The target was L-threonylcarbamoyladenylate synthase from the PVC group: MSVPVISILAAPDFEHQVGRAAEALGQGKLVVLPTETVYGAAGVLTQPASLQQLRSLRGSAADAPFTIHLATPEAARQYTGDLSDLGNRMLKKLWPGPVGLVFDVPAERRAAVSRELGVAEPDLYGTDGSITLRCPDEVVAQAVLGKVAGPVALTAVGGASSQSPAAGLASDLDGRVALILDAGPTRYHQPSTIIRVNGDGYQIVRKGVYDERIIERLLRTTILFVCSGNTCRSPMAEAIARHLLADASGVADADLDKKGISVLSAGAFASPGMRATPQGVEAVRAMGADLTQHRSRQLTPELIHQADAIFTMGRGHAMAALSMVPSAKQKVTTLDPTGDIEDPIGGSLELYRDLAGELRRLIENRLKERDLLPERRP

The starting design was a minibinder of 68 residues: DIEKYIRAFIRALEGLFKFWYPEWKEKKRLGKPEHKEDIKTIKQALKDYKMFIRFFKRLLKYVIRQSR

Co-folded model of the target and the binder:
Amino acid sequence: MSVPVISILAAPDFEHQVGRAAEALGQGKLVVLPTETVYGAAGVLTQPASLQQLRSLRGSAADAPFTIHLATPEAARQYTGDLSDLGNRMLKKLWPGPVGLVFDVPAERRAAVSRELGVAEPDLYGTDGSITLRCPDEVVAQAVLGKVAGPVALTAVGGASSQSPAAGLASDLDGRVALILDAGPTRYHQPSTIIRVNGDGYQIVRKGVYDERIIERLLRTTILFVCSGNTCRSPMAEAIARHLLADASGVADADLDKKGISVLSAGAFASPGMRATPQGVEAVRAMGADLTQHRSRQLTPELIHQADAIFTMGRGHAMAALSMVPSAKQKVTTLDPTGDIEDPIGGSLELYRDLAGELRRLIENRLKERDLLPERRP
Amino acid sequence: DIEKYIRAFIRALEGLFKFWYPEWKEKKRLGKPEHKEDIKTIKQALKDYKMFIRFFKRLLKYVIRQSR
């Protein structure tokens, strides 16, 4: 008897097929789900039959703890409790994504979670007290995980052959899974990256889709300045902030990203590719900042999500950012707490120099508030 | 309230157009090969600013009518 294979993205009844998969999981059966990395057999760990079948599929690795797959990044905390600043940052910056995170969990927390879920500690945690969690970035997996109660484990299926996952999987898994949800080739065709988080540090345990350079880039603290056209106020603010942070870090402006900090600017209503105004370039040069390579950038939801802090030149720009991403309210602030910063366009070089001085003062205050600059530095 | 911010956006876009238009016009008149990318980039920006201005002027009229 061949296992059903559902071409779920082409199906007119997407929600029905998701519900069918979630029901099978709730009945203690395994379902093959896509992820952005590889296909996996999923089972709910509160179901003894599912746990037994998952271990059978893993063979000699049957005793190793499973990677628990989460519908949302926030769900991790029910397993881990409070996380370090780095741990919280990794949830925020890496998930949803092709990354498994390994956390050490205190014994009292492990016992409490085991009791609450009705799952034995060795089935959730390794012998070292760690747990491996992942929130996948794949629409089918997210939909199914969102409809299933309890911890869901996945184990990779299809071996090294991920080119045509549905065609080979049905025969290989006959009698072992209830359903295969086929969403076509995975995005990456590679295993997930696994990272162990140790307080304020991390270690890549398994290289996968993301290497260390990609992880470092994704974890950077990003500060975004916003004005209207991105040729005057926000480019000047970007250059000044980058210079202040680079100087405080003992590196050239071009190397600030190597210190884990990214400074960007954008316009709420910008045309991409425009230079900064010559007066703005000259005004920030006197401060040691360089704006000659600036090209204007349109504000996007992606930039808003990337930023850790967004400083707008005026309240209108803050409203524009929040209209794009309403959930960003906590990180969007006017640069000047007392009012809007006037557009210098068409003004004299002296007006631009006065603005540069004001921007420097305001930026220093905002960066100090975030502990990105020391209170006094010669 | 919203009306004030729409008016400010229109003024900013008009300022951008007025600032960059003379440079585009002069570089186009000179016709030097080294200006080719600037001419193209500024031309597109001037088109974009005009489009945004038209959009916000229409939005402003709508907002004013709804406040009556």
């Amino acid at each position: 008897m061949s296992v059903p294979v559902i071409s779920i993205l082409a199906a007119p009844d997407f929600e029905h097929q998701v519900g069918r998969a979630a029901e099978a999981l709730g009945q203690g059966k395994l379902v093959v789900l896509p992820t952005e990395t590889v296909y996996g057999a999923a089972g709910v760990l509160t179901q003894p039959a599912s746990l037994q079948q998952l271990r059978s599929l893993r063979g000699s690795a049957a005793d190793a703890p499973f990677t628990i797959h989460l519908a949302t990044p926030e769900a991790a905390r029910q397993y881990t409790g409070d996380l370090s600043d780095l741990g919280n940052r990794m949830l925020k910056k890496l998930w949803p994504g092709p990354v498994g995170l390994v956390f050490d969990v205190p014994a009292e927390r492990r016992a409490a979670v085991s009791r609450e879920l009705g799952v034995a500690e060795p089935d959730l945690y390794g012998t070292d007290g760690s747990i491996t969690l992942r929130c996948p970035d794949e629409v089918v997996a997210q939909a199914v995980l969102g409809k299933v109660a309890g911890p869901v484990a996945l184990t990779a299926v299809g071996g090294a052959s991920s080119q045509s996952p549905a065609a080979g999987l049905a025969s290989d898994l006959d009698g072992r899974v209830a359903l295969i949800l086929d969403a076509g080739p995975t995005r990456y065709h590679q295993p997930s990256t696994i990272i162990r988080v140790n307080g304020d540090g991390y270690q890549i345990v398994r290289k996968g889709v993301y290497d260390e350079r990609i992880i470092e880039r994704l974890l950077r603290t990003t500060i975004l300045f916003v004005c209207s056209g991105n040729t005057c106020r926000s480019p000047m603010a970007e250059a000044i902030a980058r210079h202040l942070l680079a100087d405080a870090s003992g590196v050239a402006d071009a190397d600030l990203d190597k210190k884990g900090i990214s400074v960007l600017s954008a316009g709420a209503f910008a045309s991409p590719g425009m230079r900064a105004t010559p007066q703005g370039v000259e005004a920030v040069r006197a401060m040691g900042a360089d704006l000659t390579q600036h090209r204007s950038r349109q504000l996007t939801p992606e930039l808003i999500h990337q930023a850790d802090a967004i400083f707008t030149m005026g309240r209108g720009h803050a409203m524009a950012a929040l209209s794009m991403v309403p959930s960003a309210k906590q990180k969007v602030t006017t640069l000047d707490p007392t009012g809007d910063i006037e557009d210098p366009i068409g003004g004299s070089l002296e007006l631009y120099r006065d603005l540069a001085g004001e921007l420097r003062r305001l930026i220093e205050n905002r960066l100090k508030e975030r502990d990105l600059l020391p209170e006094r530095r010669p | 309230d919203i009306e004030k911010y729409i008016r400010a956006f229109i003024r900013a876009l008009e300022g951008l157009f007025k600032f960059w238009y003379p440079e585009w016009k002069e570089k186009k008149r000179l016709g030097k090969p080294e200006h080719k990318e600037d001419i193209k980039t500024i031309k597109q920006a001037l088109k974009d600013y005009k489009m945004f201005i038209r959009f916000f002027k229409r939005l402003l009229k709508y907002v004013i009518r709804q406040s009556r």

The site consisted mostly of target loops, chiefly the stretch from F269 to T277, flanked by helical residues such as P278, R315, G316 and M319. The binder's first helix laid aromatic side chains across this surface, while its second met target F269, S271, G273 and M274. All structures and binding outcomes described here were predicted computationally, and none was measured. Each step made one or more swaps in the incumbent, the best binder up to that point, and was judged against it.

The first step combined Y5I and L13A in the first helix, and the variant ranked higher. Binder Y5 had rested against target R315, G316 and M319, whereas isoleucine touched only G316. Position 13 grazed target F269 both before and after. New contacts formed between binder F9 and target H317, binder A12 and target F269, and binder F52 and target A270. The smaller side chains may have let the helices settle closer, though neither swap could be credited alone. Both were carried forward.

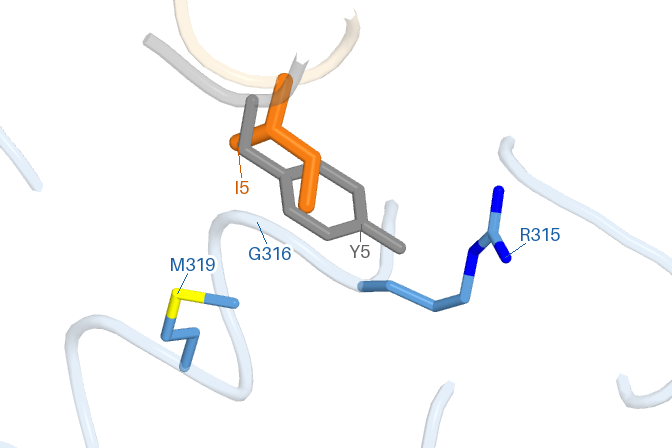
The Y5I swap beside target R315, G316 and M319, with the old side chain gray, the new one orange and target residues blue. Dashes in these pictures mark polar contacts in a single prediction; the text counts only contacts that most of the models share.

K27S in the first helix, paired with Y49M in the second, was predicted to weaken binding. Serine removed a positive charge near target R275, ordinarily a relief, while position 49 shifted its marginal contacts from target S271 and M274 to F269 and S271. However, the packing just gained by binder F9, A12 and F52 disappeared, which may have outweighed any electrostatic benefit. The incumbent stood.

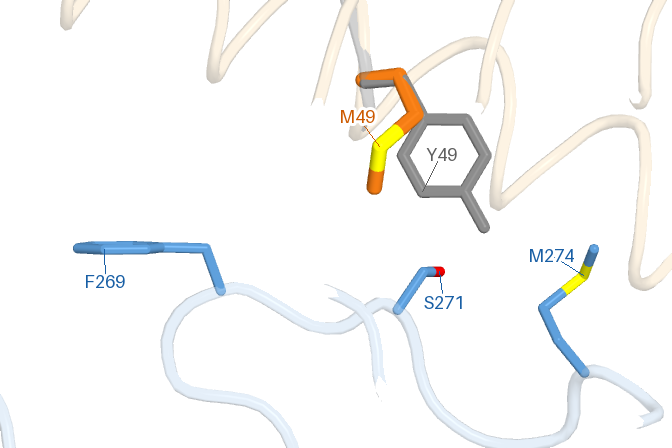
The Y49M swap with target F269, S271 and M274.

A12I, made alone in the first helix, ranked far lower and was discarded. Binder A12 had lain against target F269, but the variant could not be placed reliably on the target, so its contacts were unknown. A bulky, branched hydrocarbon plausibly suited neither the space nor the polar groups around this position.

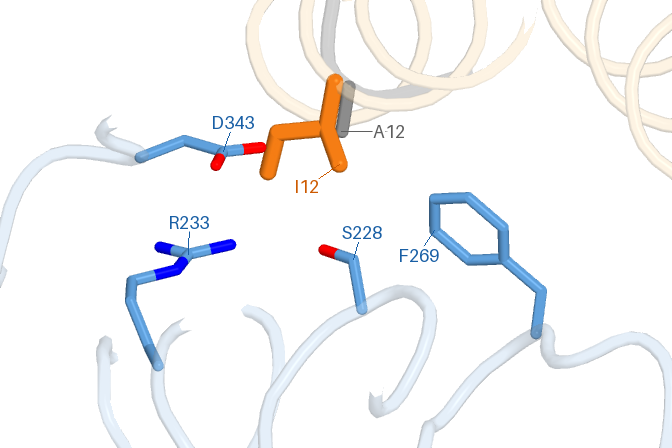
The A12I swap laid onto the incumbent's pose, with target S228, R233, F269 and D343.

Two swaps in the second helix, A45S and F56L, were predicted to weaken binding greatly. Binder S45 stayed against target M274 and added a hydrogen bond to S271, which binder Y49 now also contacted. Binder L56 still met target F269, but binder A12 no longer did. The cost may have come from setting a hydroxyl beside a methionine, from giving up an aromatic ring, or from both. Despite the added hydrogen bond, the pair was dropped.

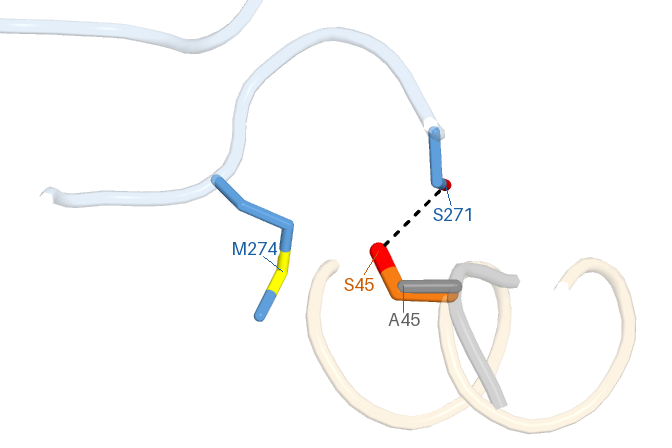
The A45S swap with target S271 and M274.

With F19Y in the first helix and R65S in the second, the design ranked higher and became the incumbent. Tyrosine preserved the ring's packing against target T277, P278 and I345 and also reached Q279, forming a hydrogen bond. Binder L16 gained contact with target I345, while binder W20 and K27 ceased to engage target R275. Position 65 had no lasting contact in either form. The hydrogen bond was a possible explanation, but so was the reduced positive charge of a binder facing several arginines.

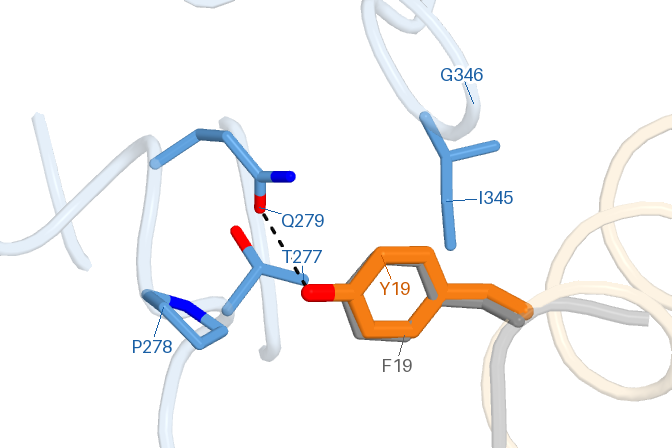
The F19Y swap with target T277, P278, Q279 and I345.

The single swap A12D in the first helix was predicted to strengthen binding greatly. In the incumbent, the alanine had only brushed target S228 and D343. Aspartate packed against S228, hydrogen-bonded to it and formed a salt bridge with target R233. These interactions apparently outweighed the nearby negative charge of target D343. The contrast with isoleucine suggested that this spot could take a larger residue than alanine if its chemistry matched the polar neighbours. D12 was carried forward.

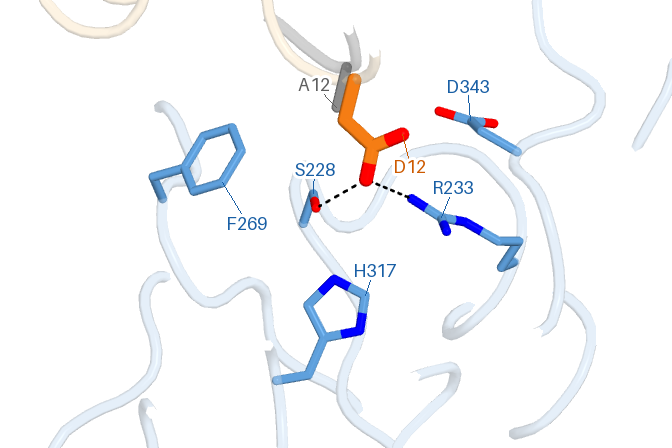
The A12D swap with target S228, R233, F269, H317 and D343.

F56W in the second helix left the ranking about the same. Tryptophan leaned on target F269 as phenylalanine had, and the larger ring found no further partner. Either aromatic side chain seemed adequate, and the incumbent kept F56.

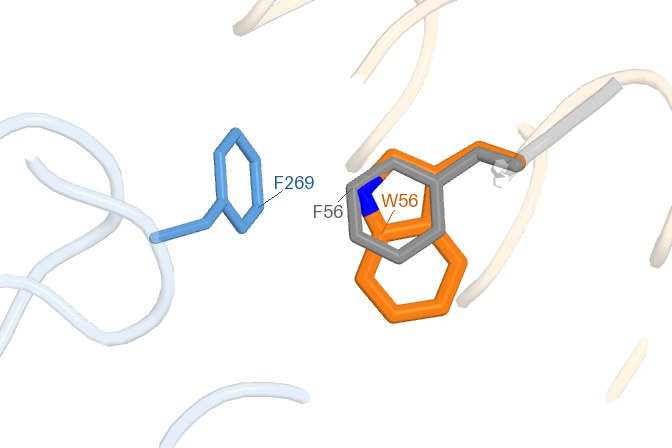
The F56W swap with target F269.

The next step joined A13Q and Y19K in the first helix, and it ranked far lower. Binder A13 had by then been sitting against target F269, and binder Y19 against target T277, Q279 and I345. No trustworthy arrangement emerged for the variant, so its contacts could not explain the result. Placing a polar amide beside a phenyl ring and replacing a packed ring with a flexible cation were both plausible penalties. Neither swap was kept.

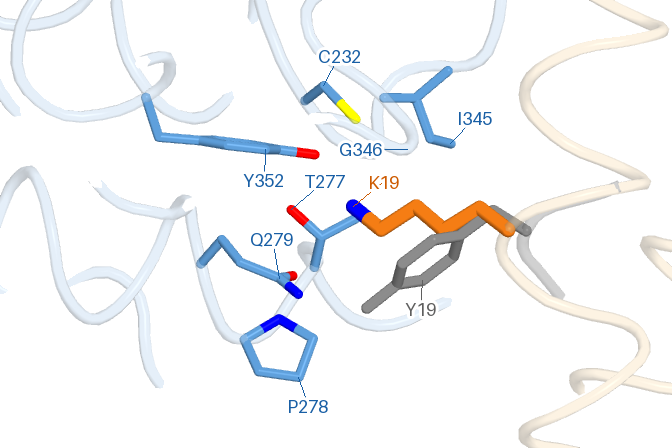
The Y19K swap laid onto the incumbent's pose, with target T277, P278, Q279 and I345.

Y19F in the first helix, together with R54K in the second, made little difference to predicted binding. Phenylalanine gave up the hydrogen bond to target Q279 but covered T277, P278 and I345, and position 54 stayed off the interface. This suggested that the ring mattered more than its hydroxyl, at least with binder D12 present, and cautioned against crediting the earlier gain to that hydrogen bond alone. The incumbent was retained.

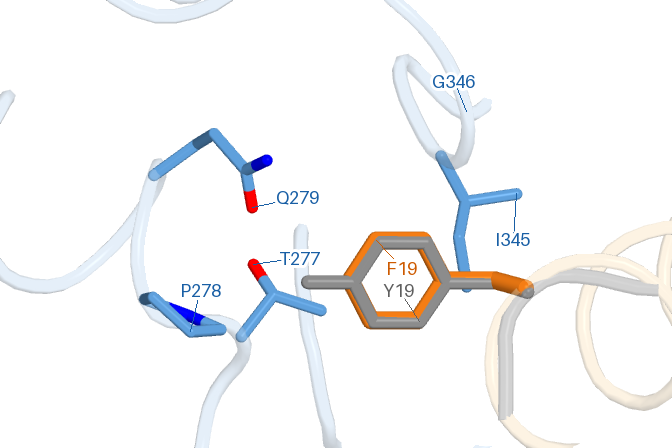
The Y19F swap with target T277, P278, Q279 and I345.

A variant carrying T41E and A45V in the second helix ranked far lower and was set aside. Binder T41 had fitted against target G273 and M274, whereas glutamate held no stable contact. Valine touched target S271 as well as M274. In the binder's other helix, L16, Y19 and W20 lost target G229, Q279 and T231, respectively. The branched valine may have propped the binder away from the loop. That would agree with the earlier A45S variant, although neither step isolated position 45.

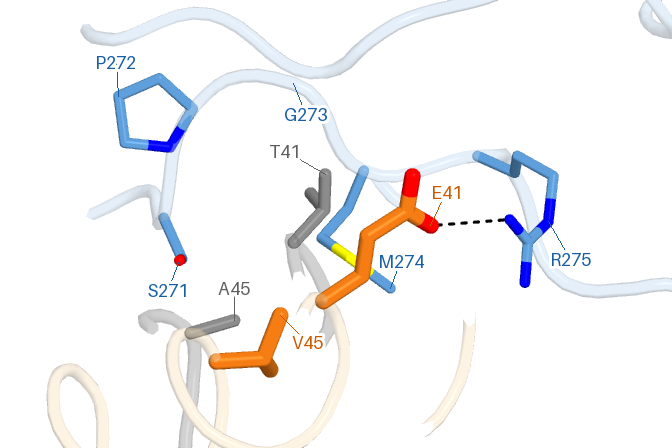
The A45V and T41E swaps along the target loop from S271 to R275.

A13F in the first helix and T41D in the second ranked about level with the incumbent, which stayed in place. Binder F13 contacted target S228 as well as F269, and binder F9 also reached S228. Meanwhile, binder D41 only skimmed target G273 and M274, and binder L16 and W20 lost target G229 and T231. Gains and losses may have cancelled. Tolerance of an acid at position 41 also pointed, tentatively, to valine as the larger problem in the preceding step.

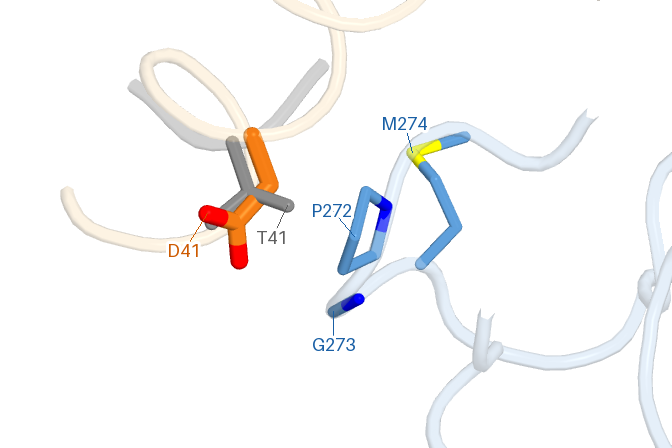
The T41D swap with target P272, G273 and M274.

The adjacent first-helix swaps G15I and L16R were predicted to weaken binding. Isoleucine pressed against target I345, which glycine had scarcely reached. Arginine kept leucine's contact with target G229 but lost I345, and its salt bridge to target D343 came with proximity to the positive R233. Binder Y19 also lost target Q279, and binder W20 lost target T231 and T277. Repulsion and disturbed aromatic packing probably cost more than the new contacts returned, and the pair was not adopted.

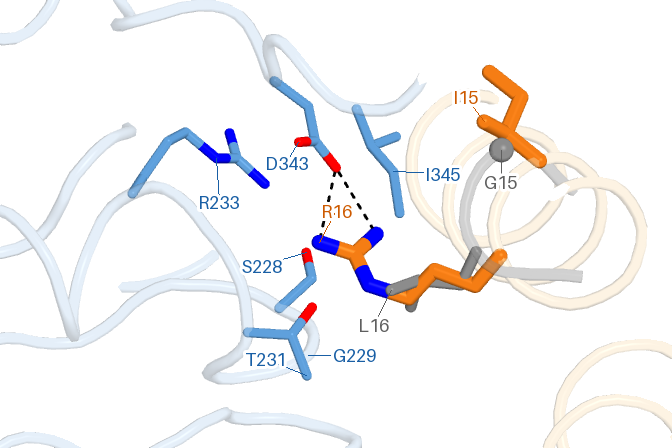
The L16R and G15I swaps with target G229, R233, D343 and I345.

F9I with L16K, again in the first helix, ranked lower and left the incumbent unchanged. Isoleucine retained target F269 but not G316 or H317. Lysine kept target G229 and I345 and, like arginine, bridged to D343 while lying near R233. Binder I5, Y19 and W20 lost target G316, Q279 and T231, respectively. A cation at position 16 thus appeared poorly suited to this patch of mixed charge, though losing the ring of binder F9 could also have been responsible.

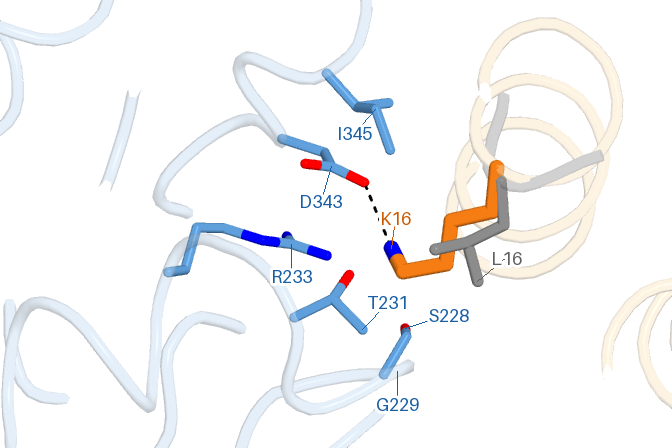
The L16K swap with target G229, R233, D343 and I345.

Predicted binding was essentially unchanged by W20H in the first helix with Q44R in the second. Histidine held on to target M274 but lacked tryptophan's contacts with T231 and T277, while arginine only grazed target S271 and P272. Binder L16 and Y19 also lost target G229 and Q279. The contacts did not explain why these losses were tolerated, and neither swap was carried forward.

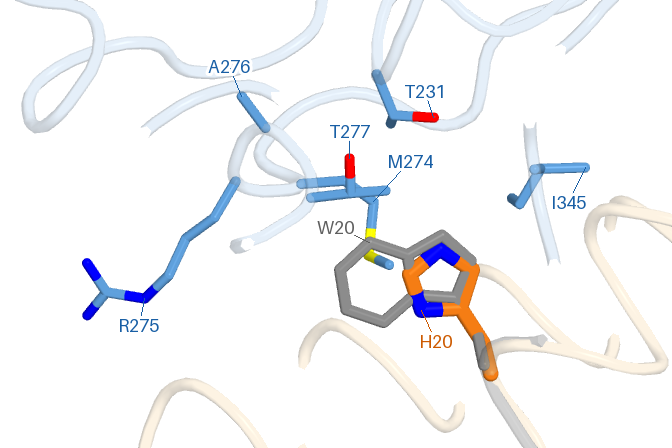
The W20H swap with target T231, M274 and T277.

The best design overall carried Y5I, A12D, L13A, F19Y and R65S, had a confidently predicted interface and ranked far higher than the start: DIEKIIRAFIRDAEGLFKYWYPEWKEKKRLGKPEHKEDIKTIKQALKDYKMFIRFFKRLLKYVISQSR

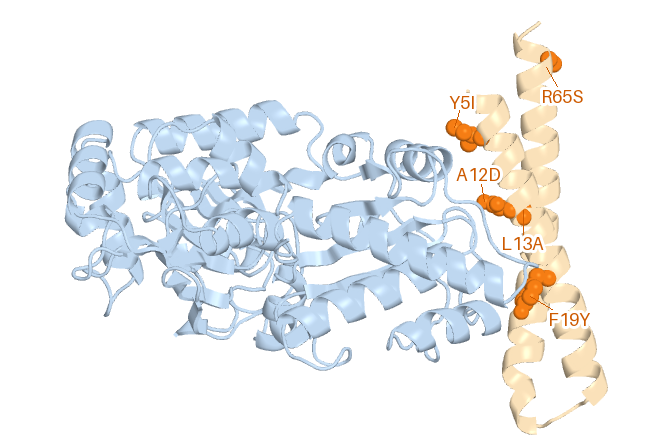
The final complex, with the target pale blue, the binder pale orange and side chains that differ from the start as orange spheres.

Taken together, the predictions favored a largely nonpolar binder face with a well-placed acid. The clearest preference was for aspartate at binder position 12, paired with target S228 and R233. Around target F269, the favored binder offered aromatic rings at positions 9, 52 and 56, with I2 and I5 covering target M319 nearby. It placed leucine at 16 and an aromatic ring at 19 against target I345, and surrounded target M274 with W20, T41, I42 and the small A45. Binder D48 hydrogen-bonded to target S271 and binder D38 formed a salt bridge with target R275, although neither was varied.

The predictions tolerated phenylalanine at binder positions 13 and 19, histidine at 20 and tryptophan at 56. They argued most directly against a branched hydrophobic residue at 12. On the weaker evidence of paired swaps, they also disfavored positive charge at 16 or 19 and side chains larger than alanine at 45, even where these brought a new salt bridge or hydrogen bond.